Reading a binder interface on 7,8-dihydroneopterin aldolase, one substitution at a time

How does a small protein hold on to a surface that offers acid, base and grease within a few steps of one another? That is the problem posed by this patch of 7,8-dihydroneopterin aldolase from a Chloroflexota bacterium, an enzyme of the folate pathway. One side of the patch is a helix carrying two neighboring glutamates and a valine. Beside it runs a strand with a second valine, two glycines that have no side chains to grip, and an arginine. A histidine and a lysine lie close by, and a further arginine and glutamate sit on another helix. A binder must cover the greasy spots, pair with the charges, and avoid setting like against like.

Structures and outcomes here are all computed: a model predicts each complex, and the effect of each change is inferred from how favorable the interface looks. Nothing has been measured.

The target sequence is: MTHAALSVQSIAMTDKIILRGAQFHGKHGVSPEERVVGGRIIVDVTIEYDLARAGASDDLADTISYSDVFKTVRHLVEDTESLLLETLAYKISDALFEKFPIAAATVYVRKQPPPIRGVVESAGVEIHRVRETP
The starting binder, of 81 residues, is: GITLNIKPSEMDENLQEFMDKIMKLFEEKKKKGDDDYSLKATKEGDFVYLEIKVAGLERVVEYDFKEKKKYTLDKEYLKNQ

Folding the sequences together gives this model.
Amino acid sequence: MTHAALSVQSIAMTDKIILRGAQFHGKHGVSPEERVVGGRIIVDVTIEYDLARAGASDDLADTISYSDVFKTVRHLVEDTESLLLETLAYKISDALFEKFPIAAATVYVRKQPPPIRGVVESAGVEIHRVRETP
Amino acid sequence: GITLNIKPSEMDENLQEFMDKIMKLFEEKKKKGDDDYSLKATKEGDFVYLEIKVAGLERVVEYDFKEKKKYTLDKEYLKNQ
């Protein structure tokens, strides 16, 4: 294995940092009962970021901390309210772009269980956003 | 119905505020002739477990006195008690 091989792979837009299955109690939903009582909200985040430098340096400063990503997500889910999961997903992605030098993010937010009659494991929305240039 | 296995003196401000909001929901439903709601609150050590039914929503919420945070539990957690 060489640094050159890692650099070539990391130039591709496929390098990712992934937070999967982050679970919180949050007050998000169109009904006032759901916003008062709250429910389980689960979030996955995939951040597109070139990992070649950190792979070579073994230096935390050369990557993005998934612990910091988790704390950002936790704040938006636990400390804000929304009617729509779309709104929550966009708020999360906005915060990620503000705090981290990332090119793209995918945010998948779901209720588990959803407030749906029947047997449904989860229901949610997934958004993919890229950093807009001025 | 409402079943409270917790003394008022055992509640902190966060739990009291949460329960007050739930009771307000129940009163609003009662005014509309809807009596399909219930709350069972049980203190167990540093936690309170709230089983809440209102407007077709069913939740088991765990309140953690130390962290001052709520967690949603699976509905089946209490059926094995």
């Amino acid at each position: 294995m060489t640094h050159a091989a890692l650099s070539v792979q990391s130039i591709a837009m496929t390098d990712k940092i992934i937070l999967r299955g982050a679970q919180f109690h949050g007050k998000h939903g169109v009904s006032p009962e759901e916003r008062v009582v709250g429910g389980r909200i689960i979030v996955d985040v995939t951040i597109e970021y070139d990992l070649a430098r950190a792979g070579a340096s073994d230096d935390l400063a050369d990557t993005i901390s998934y612990s910091d990503v988790f704390k950002t997500v936790r704040h938006l889910v636990e400390d804000t309210e929304s009617l729509l999961l779309e709104t929550l997903a966009y708020k999360i992605s906005d915060a990620l772009f503000e705090k981290f030098p990332i090119a793209a993010a995918t945010v998948y937010v779901r209720k588990q269980p959803p407030p749906i009659r029947g047997v449904v494991e989860s229901a949610g929305v997934e958004i993919h956003r890229v950093r807009e240039t001025p | 119905g409402i079943t409270l296995n917790i003394k008022p003196s055992e509640m902190d401000e966060n739990l009291q505020e949460f329960m007050d909001k739930i009771m307000k929901l129940f009163e609003e439903k009662k005014k509309k002739g809807d009596d399909d709601y219930s709350l069972k609150a049980t203190k167990e050590g540093d936690f309170v477990y709230l089983e809440i039914k209102v407007a077709g929503l069913e939740r088991v919420v765990e309140y953690d006195f130390k962290e001052k945070k709520k967690y949603t539990l699976d509905k089946e957690y209490l059926k094995n008690q």

In the starting model, binder helix 1 brings Phe18, Lys21, Leu25 and Lys29 to the target. Strands 3 and 4 bring Ile52, Val54, Leu57, Arg59 and Val61, with Ala55 in the loop between them. Strand 5 and the loop after it add Lys69, Lys70, Thr72 and Asp74. This design is the first "current lead". Each mutant is compared with the lead of its moment and replaces it only if it is predicted to be better. Try to answer each question before reading on.

Does R59Y/D74W reduce binding to the target?

Result: Yes, it is predicted to reduce it, and by a large margin. The current lead stays. In the lead, the binder's Arg59 lies against target Val37 and its side chain hydrogen-bonds to the backbone of target Gly38, while Asp74 forms a salt bridge with target Arg40. Tyr59 makes only light contact with target Val37, Gly38 and Pro115, and Trp74 finds no lasting partner. Binder Leu57 also shifts from target Val37 toward Pro115. Probably, neither uncharged ring can stand in for the charged side chain it replaces.

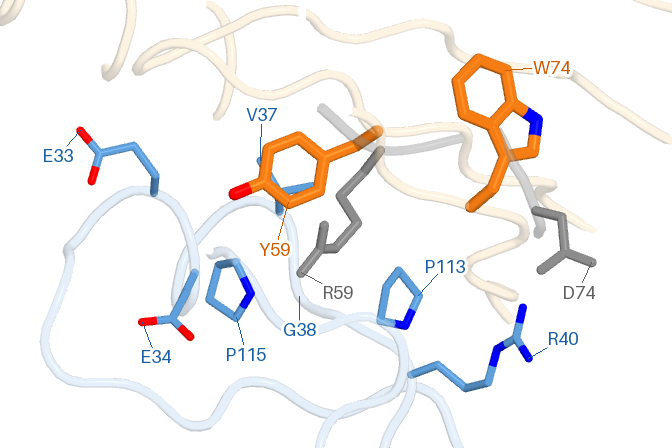
R59Y/D74W, with the old side chains in gray, the new ones in orange and target residues, including Val37, Gly38, Arg40 and Pro115, in blue. The close-ups each come from a single predicted structure, whose polar contacts are dashed; the text goes by what most predictions agree on, which may be fewer bonds.

Is it true, as my colleague thinks, that the F18P/D74L mutant binds the target more poorly than the current lead? I would value your opinion.

Result: Yes, your colleague is right as far as the prediction goes, and the loss is large. The lead is unchanged. On helix 1, Phe18 covers target Val37; Pro18 has no stable contact there. Leu74 rests against target Arg40 but cannot form the salt bridge that Asp74 made. Nearby, binder Thr72 loses two hydrogen bonds with Arg40, one from its own backbone and one from its side chain to the target backbone, and gains a side-chain bond to the backbone of Gly39. Proline is a poor fit within most helices, which may add to the damage, but the two substitutions cannot be separated.

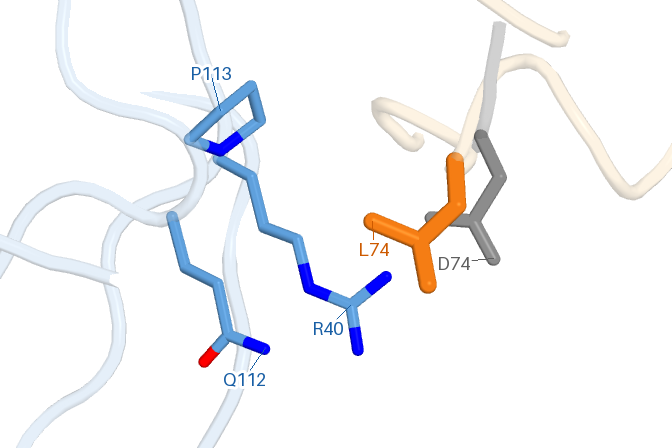
D74L, shown with target residues Arg40, Gln112 and Pro113.

Would the R59M/L73I mutant outcompete the current lead for the target?

Result: No, it would plausibly lose; the prediction is plainly worse, and the lead remains. Met59 keeps hold of target Val37 and spreads over Gly38 and Gly39, but the side-chain hydrogen bond to Gly38 is gone. Residue 73, in the loop after strand 5, grazes target Arg40 both before and after. Methionine is greasy enough to pack but has no positive charge, and that may be what is missed.

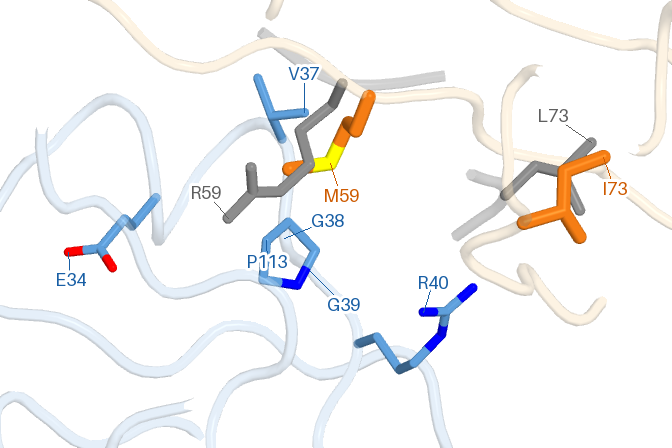
R59M/L73I, shown with target residues Val37, Gly38, Gly39 and Arg40 among others.

Does K29R/R59K reduce binding to the target?

Result: No, binding is predicted to hold at about the same level. With no gain, the pair is not carried forward. Arg29, on helix 1, keeps the salt bridge to target Glu33 but not the close packing that Lys29 had. Lys59 still lies against target Val37, though without the hydrogen bond to Gly38. Both substitutions preserve positive charge, which probably explains why so little changes.

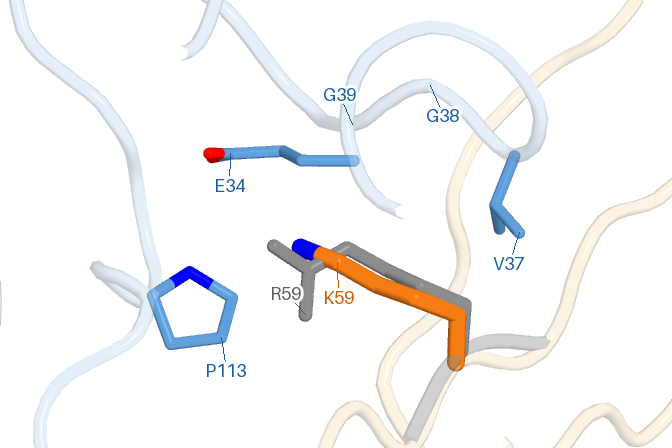
R59K, shown with target residues Glu34, Val37, Gly38, Gly39 and Pro113.

My colleague expects the V54E/L73K mutant to bind the target more poorly than the current lead. Do you agree?

Result: Yes, your colleague is right: the predicted loss is large, and the lead stays. Val54, on strand 3, sits against target Glu33. Glu54 occupies the same place but sets one negative charge beside another. Around it, binder Ala55 loses its contact with Glu33, Leu57 loses target Val37, and Lys70 ends up near target Lys27, another pair of like charges. Lys73 only skims target Arg40, as Leu73 did. Repulsion between Glu54 and Glu33 is the likeliest cause, though Lys73 is not cleared.

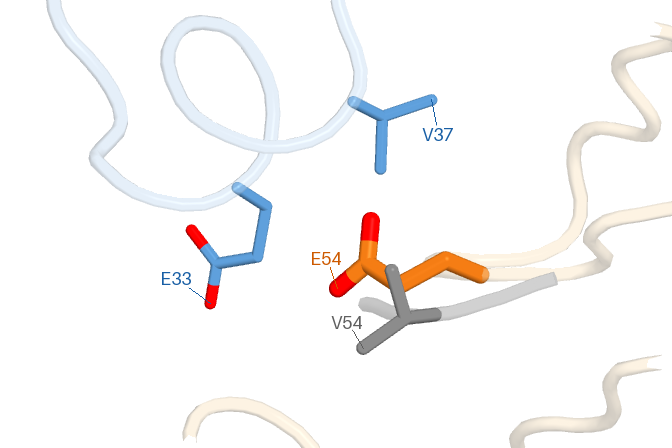
V54E, shown with target residues Glu33 and Val37.

Would the L25V/L57R mutant outcompete the current lead for the target?

Result: No, it would plausibly lose, and by a large predicted margin. The lead is kept. Leu25, on helix 1, covers target Glu33 and Val36, while Leu57, on strand 4, covers Glu33 and Val37. The model cannot place this mutant reliably, so there are no new contacts to read. A charged arginine where a greasy leucine met Val37 is a reasonable suspect, no more.

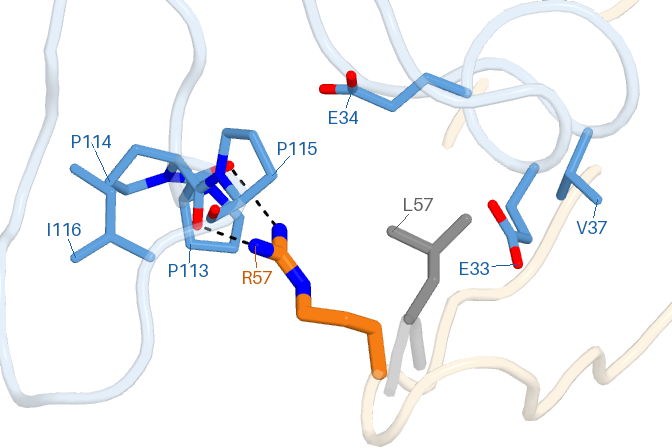
L57R, shown with target residues Glu33, Glu34, Val37 and the stretch from Pro113 to Ile116.

Does K70P/D74A reduce binding to the target?

Result: Yes, it is predicted to reduce it, clearly though not drastically. The lead does not change. Pro70, on strand 5, still rests on target His25, as Lys70 did. Ala74 merely brushes target Arg40, and the salt bridge is lost. Thr72 again gives up both hydrogen bonds with Arg40, while its backbone gains one to His25. Alanine has no charge to offer Arg40, which may account for much of the loss.

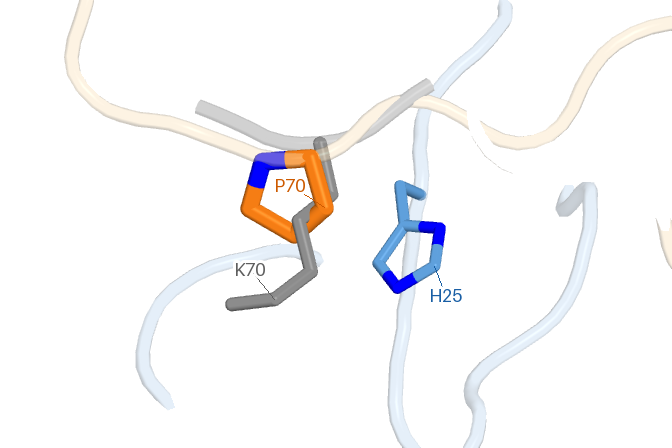
K70P, shown with target residue His25.

Is it true, as my colleague thinks, that the K29P/A55L mutant binds the target more poorly than the current lead?

Result: No, binding is predicted to be comparable. The lead stays, since nothing is gained. This is surprising from the contacts alone: Pro29 reaches nothing steadily, so both the packing and the salt bridge of Lys29 with target Glu33 vanish, and binder Val54 loses its contact with Glu33 too. Leu55 still covers Glu33, as Ala55 did. Perhaps the larger, greasier leucine offsets the loss, but the contacts do not settle it.

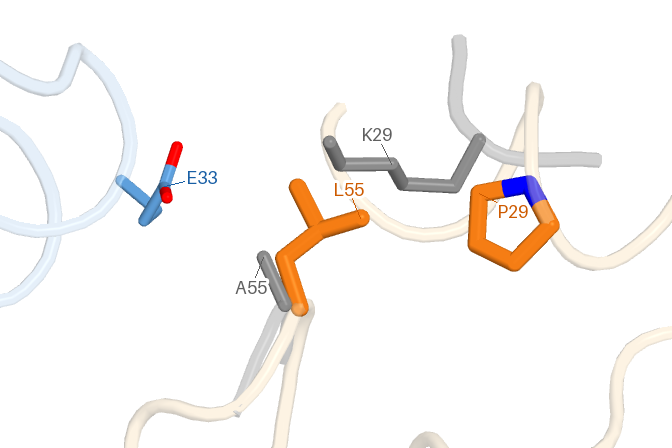
K29P/A55L, shown with target residue Glu33.

Would the L25R/A55K mutant outcompete the current lead for the target?

Result: No, it would plausibly lose; it is predicted to be worse, and the lead remains. Arg25 still lies over target Glu33 and Val36 and even gains a salt bridge with Glu33. Lys55, by contrast, loses the steady contact Ala55 had with that glutamate. The new salt bridge evidently does not pay for everything else, perhaps because a charged side chain is a poor cover for greasy Val36.

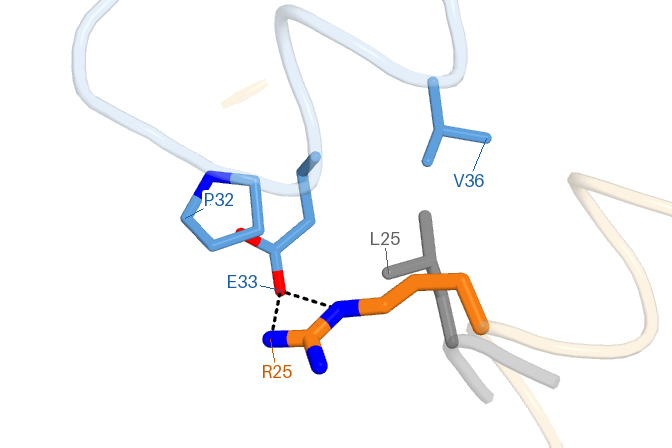
L25R, shown with target residues Pro32, Glu33 and Val36.

Does L25I/K70E reduce binding to the target?

Result: Yes, it is predicted to reduce it, by a plain margin, so the lead is retained. Yet the contacts look healthy. Ile25 covers target Glu33 and Val36 just as Leu25 did. Glu70 stays on target His25 and gains a salt bridge with Lys27, while binder Lys21 no longer crowds that lysine. Nothing in this list explains the loss, a reminder that an added salt bridge does not guarantee a better prediction.

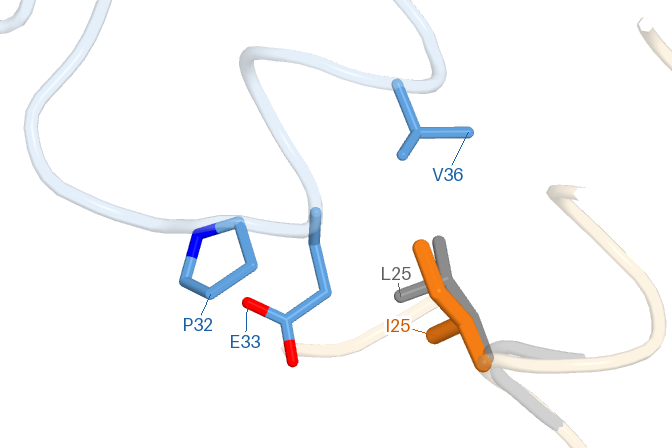
L25I, shown with target residues Pro32, Glu33 and Val36.

My colleague believes the L25V/D74E mutant binds the target more poorly than the current lead. What is your opinion?

Result: Yes, your colleague is right; the prediction is worse, and the lead holds its place. Here too the contacts survive: Val25 covers target Glu33 and Val36, Glu74 keeps the salt bridge with Arg40, and Leu57 adds a contact with Glu34. What differs is size. Valine is shorter than leucine and glutamate longer than aspartate, so the fit may be less snug, but the contacts do not show it.

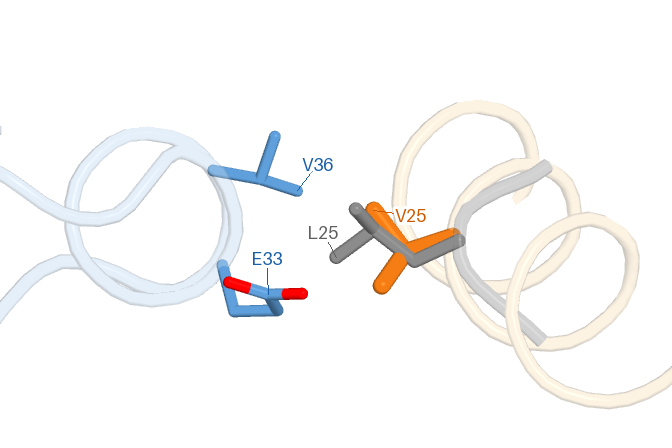
L25V, shown with target residues Glu33 and Val36.

Would the F18I/L25D mutant outcompete the current lead for the target?

Result: No, it would plausibly lose, with a large predicted drop. The lead is unchanged. Phe18 covers target Val37 and Leu25 covers Glu33 and Val36, but the mutant has no trustworthy placement from which to read replacements. Asp25 would bring a negative charge toward Glu33, a likely source of trouble, while the part played by Ile18 stays unknown.

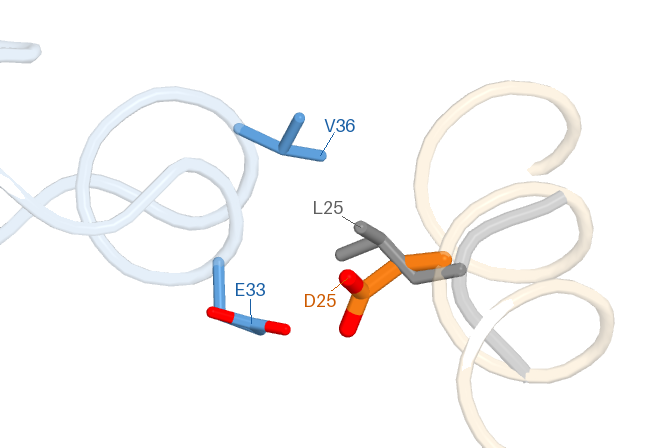
L25D, laid onto the earlier design's pose, with target residues Glu33 and Val36.

Does I52M/V54E reduce binding to the target?

Result: Yes, it is predicted to reduce it greatly, and the lead stays. Both positions are on strand 3, where Ile52 meets target Val37 and Val54 meets Glu33. Once more the model gives no dependable arrangement. Glu54 is back, now with a different partner, and the result is again a large loss; its negative charge near Glu33 is the natural suspect, though Met52 may contribute.

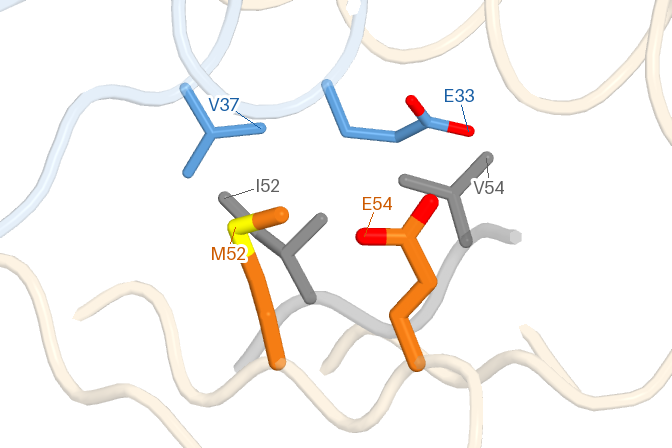
I52M/V54E, shown with target residues Glu33 and Val37.

Is it true, as my colleague thinks, that the V54Y/L57F mutant binds the target more poorly than the current lead?

Result: Yes, your colleague is right; it is predicted to be worse, and the lead is kept. Tyr54 does well by itself, covering target Val37 as well as Glu33. Phe57, however, leaves those two residues for Pro115, Ile116 and Arg117. Ala55 loses Glu33, Arg59 loses its hydrogen bond to the Gly38 backbone, and Lys70 ends near target Lys27. Phenylalanine is probably too bulky for the place leucine fills.

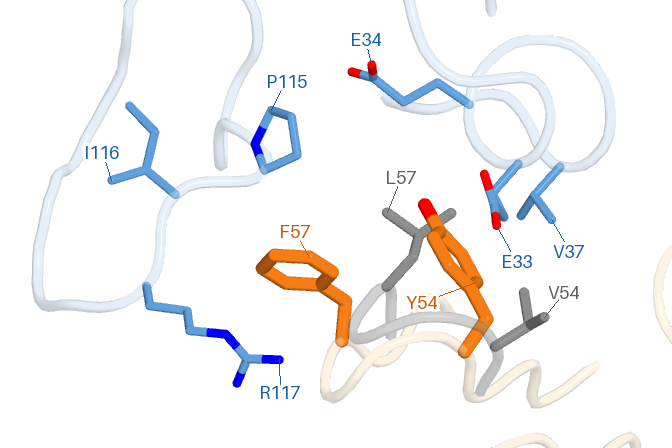
V54Y/L57F, shown with target residues Glu33, Val37, Pro115, Ile116 and Arg117 among others.

Would the F18Y/K70F mutant outcompete the current lead for the target?

Result: Yes, plausibly it would; the prediction is better, and this mutant becomes the current lead. Tyr18 stays against target Val37 as Phe18 did, and its side chain adds a hydrogen bond to the Val37 backbone. Phe70 takes over from Lys70 on target His25. Tyrosine's mix of aromatic ring and polar hydroxyl plausibly helps, but the two substitutions arrive together and share the credit.

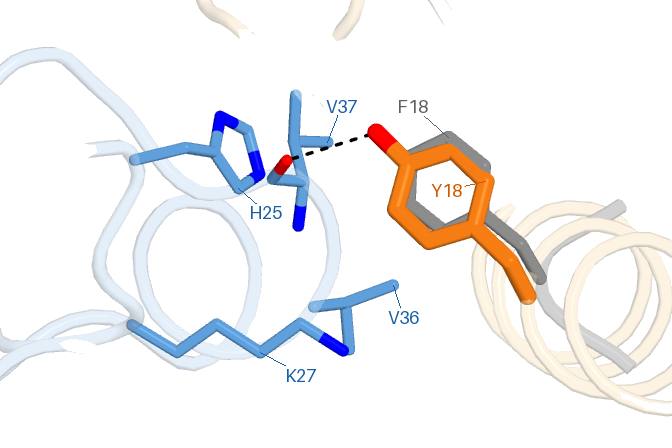
F18Y, shown with target residues His25, Lys27, Val36 and Val37.

Does I52W/L73F, added to the new lead, reduce binding to the target?

Result: Yes, it is predicted to reduce it by a large margin. The lead, with Tyr18 and Phe70, stays. Ile52 covers target Val37, and Leu73 only touches Arg40 in passing. The mutant's position on the target is too uncertain to interpret. Tryptophan is far larger than isoleucine and may not fit on strand 3, but that is a guess from size alone.

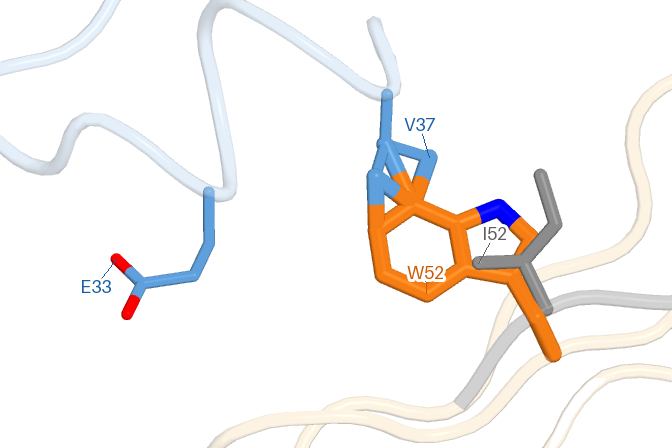
I52W, shown with target residues Glu33 and Val37.

My colleague suspects that the K69R/Y71R mutant binds the target more poorly than the current lead. Do you share that view?

Result: No, it is predicted to bind more strongly, and it becomes the current lead. On strand 5, Lys69 has a salt bridge with target Glu78 despite sitting near the like charge of target Arg74. Arg69 keeps both features and also packs against Arg74 and Glu78. Arg71 grazes target His25, much as Tyr71 did. Arginine's broader head group may allow the extra packing, though Arg71 could have a share in the gain.

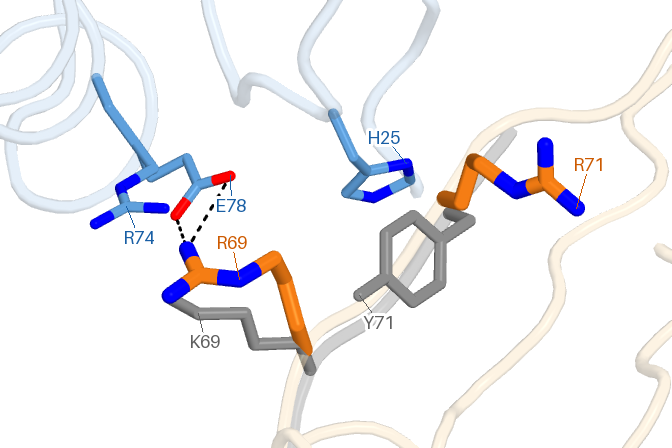
K69R/Y71R, shown with target residues His25, Arg74 and Glu78.

Would the K21Y/R59F mutant outcompete the current lead for the target?

Result: No, it would plausibly lose, and the predicted drop is large. The lead remains. In the lead, Arg59 covers target Val37 and Gly39 and bonds to the Gly38 backbone; Phe59 keeps only Val37. Leu57 gives up target Glu33 and Val37 and moves to Pro115. Tyr21, on helix 1, removes a like charge near target Lys27 but offers just a glancing touch on Val36. As with Tyr59 and Met59, the missing positive charge at position 59 is a likely factor.

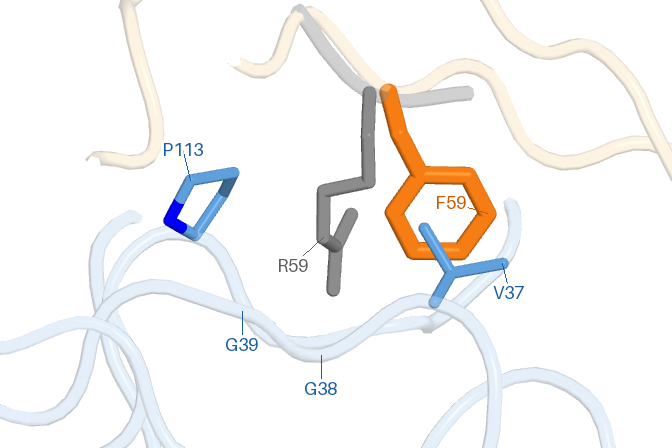
R59F, shown with target residues Val37, Gly38, Gly39 and Pro113.

Does I22Y/L57M reduce binding to the target?

Result: Yes, it is predicted to reduce it, by a plain margin, and the lead stands. Met57 keeps all of Leu57's partners: target Glu33, Glu34 and Val37. Tyr22, on helix 1, brushes target Val36 and Val37, where Ile22 brushed Val36 alone. These contacts do not account for the loss.

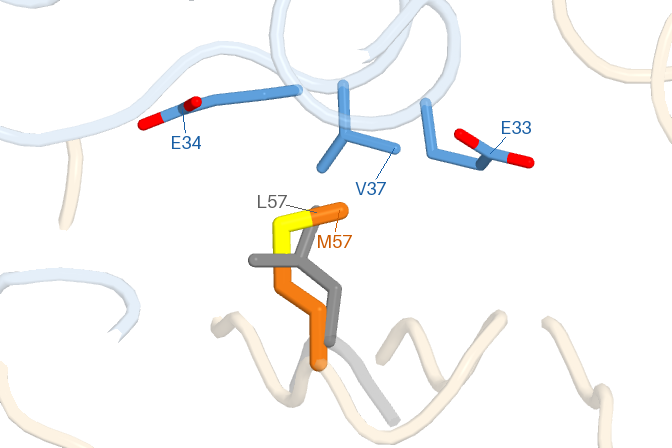
L57M, shown with target residues Glu33, Glu34 and Val37.

The overall best is therefore the lead carrying F18Y, K70F, K69R and Y71R. It is predicted to be far better than the starting design, and the model places its interface with confidence.

The best design is: GITLNIKPSEMDENLQEYMDKIMKLFEEKKKKGDDDYSLKATKEGDFVYLEIKVAGLERVVEYDFKEKRFRTLDKEYLKNQ

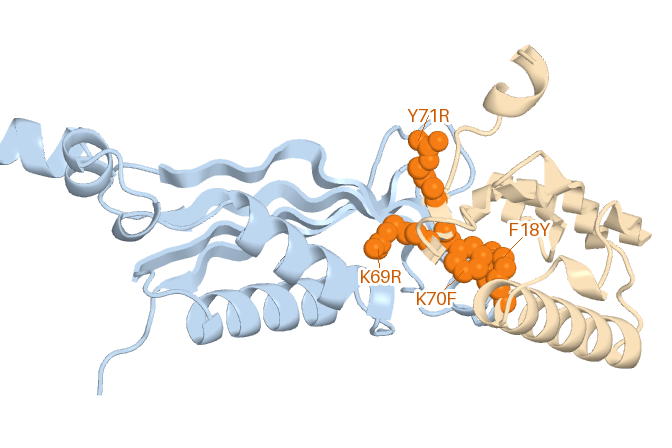
The whole final complex, with the target in pale blue, the binder in pale orange, and the side chains that differ from the start as orange spheres.

What does this target want from a binder? The predictions favor a greasy core of modest size. Leu25, Ile52, Val54 and Leu57 cover target Glu33, Val36 and Val37, and no replacement tried at these four positions is predicted to help. Glutamate at 54 goes with a large loss both times, so negative charge facing Glu33 is best avoided; bulky rings at 52 and 57 also fare poorly, though always with a second substitution present.

Around that core, charge matters. Position 59 seems to want a positive side chain: lysine holds level, while tyrosine, phenylalanine and methionine all lose. Position 74 favors aspartate facing target Arg40; even glutamate, which keeps the salt bridge, comes with a loss, though alongside L25V. Position 69 favors arginine, reaching target Glu78 and Arg74. Lys29 looks less critical, since both arginine and proline there leave the prediction about level.

At the edge, the predictions favor tyrosine at 18, on target Val37, and phenylalanine at 70, on His25, as a pair whose separate shares are unknown. Thr72, never changed here, hydrogen-bonds with target His25, Gly39 and Arg40 and is sensibly left alone. Finally, be wary of counting contacts: several mutants keep or even gain them and are still predicted to be worse.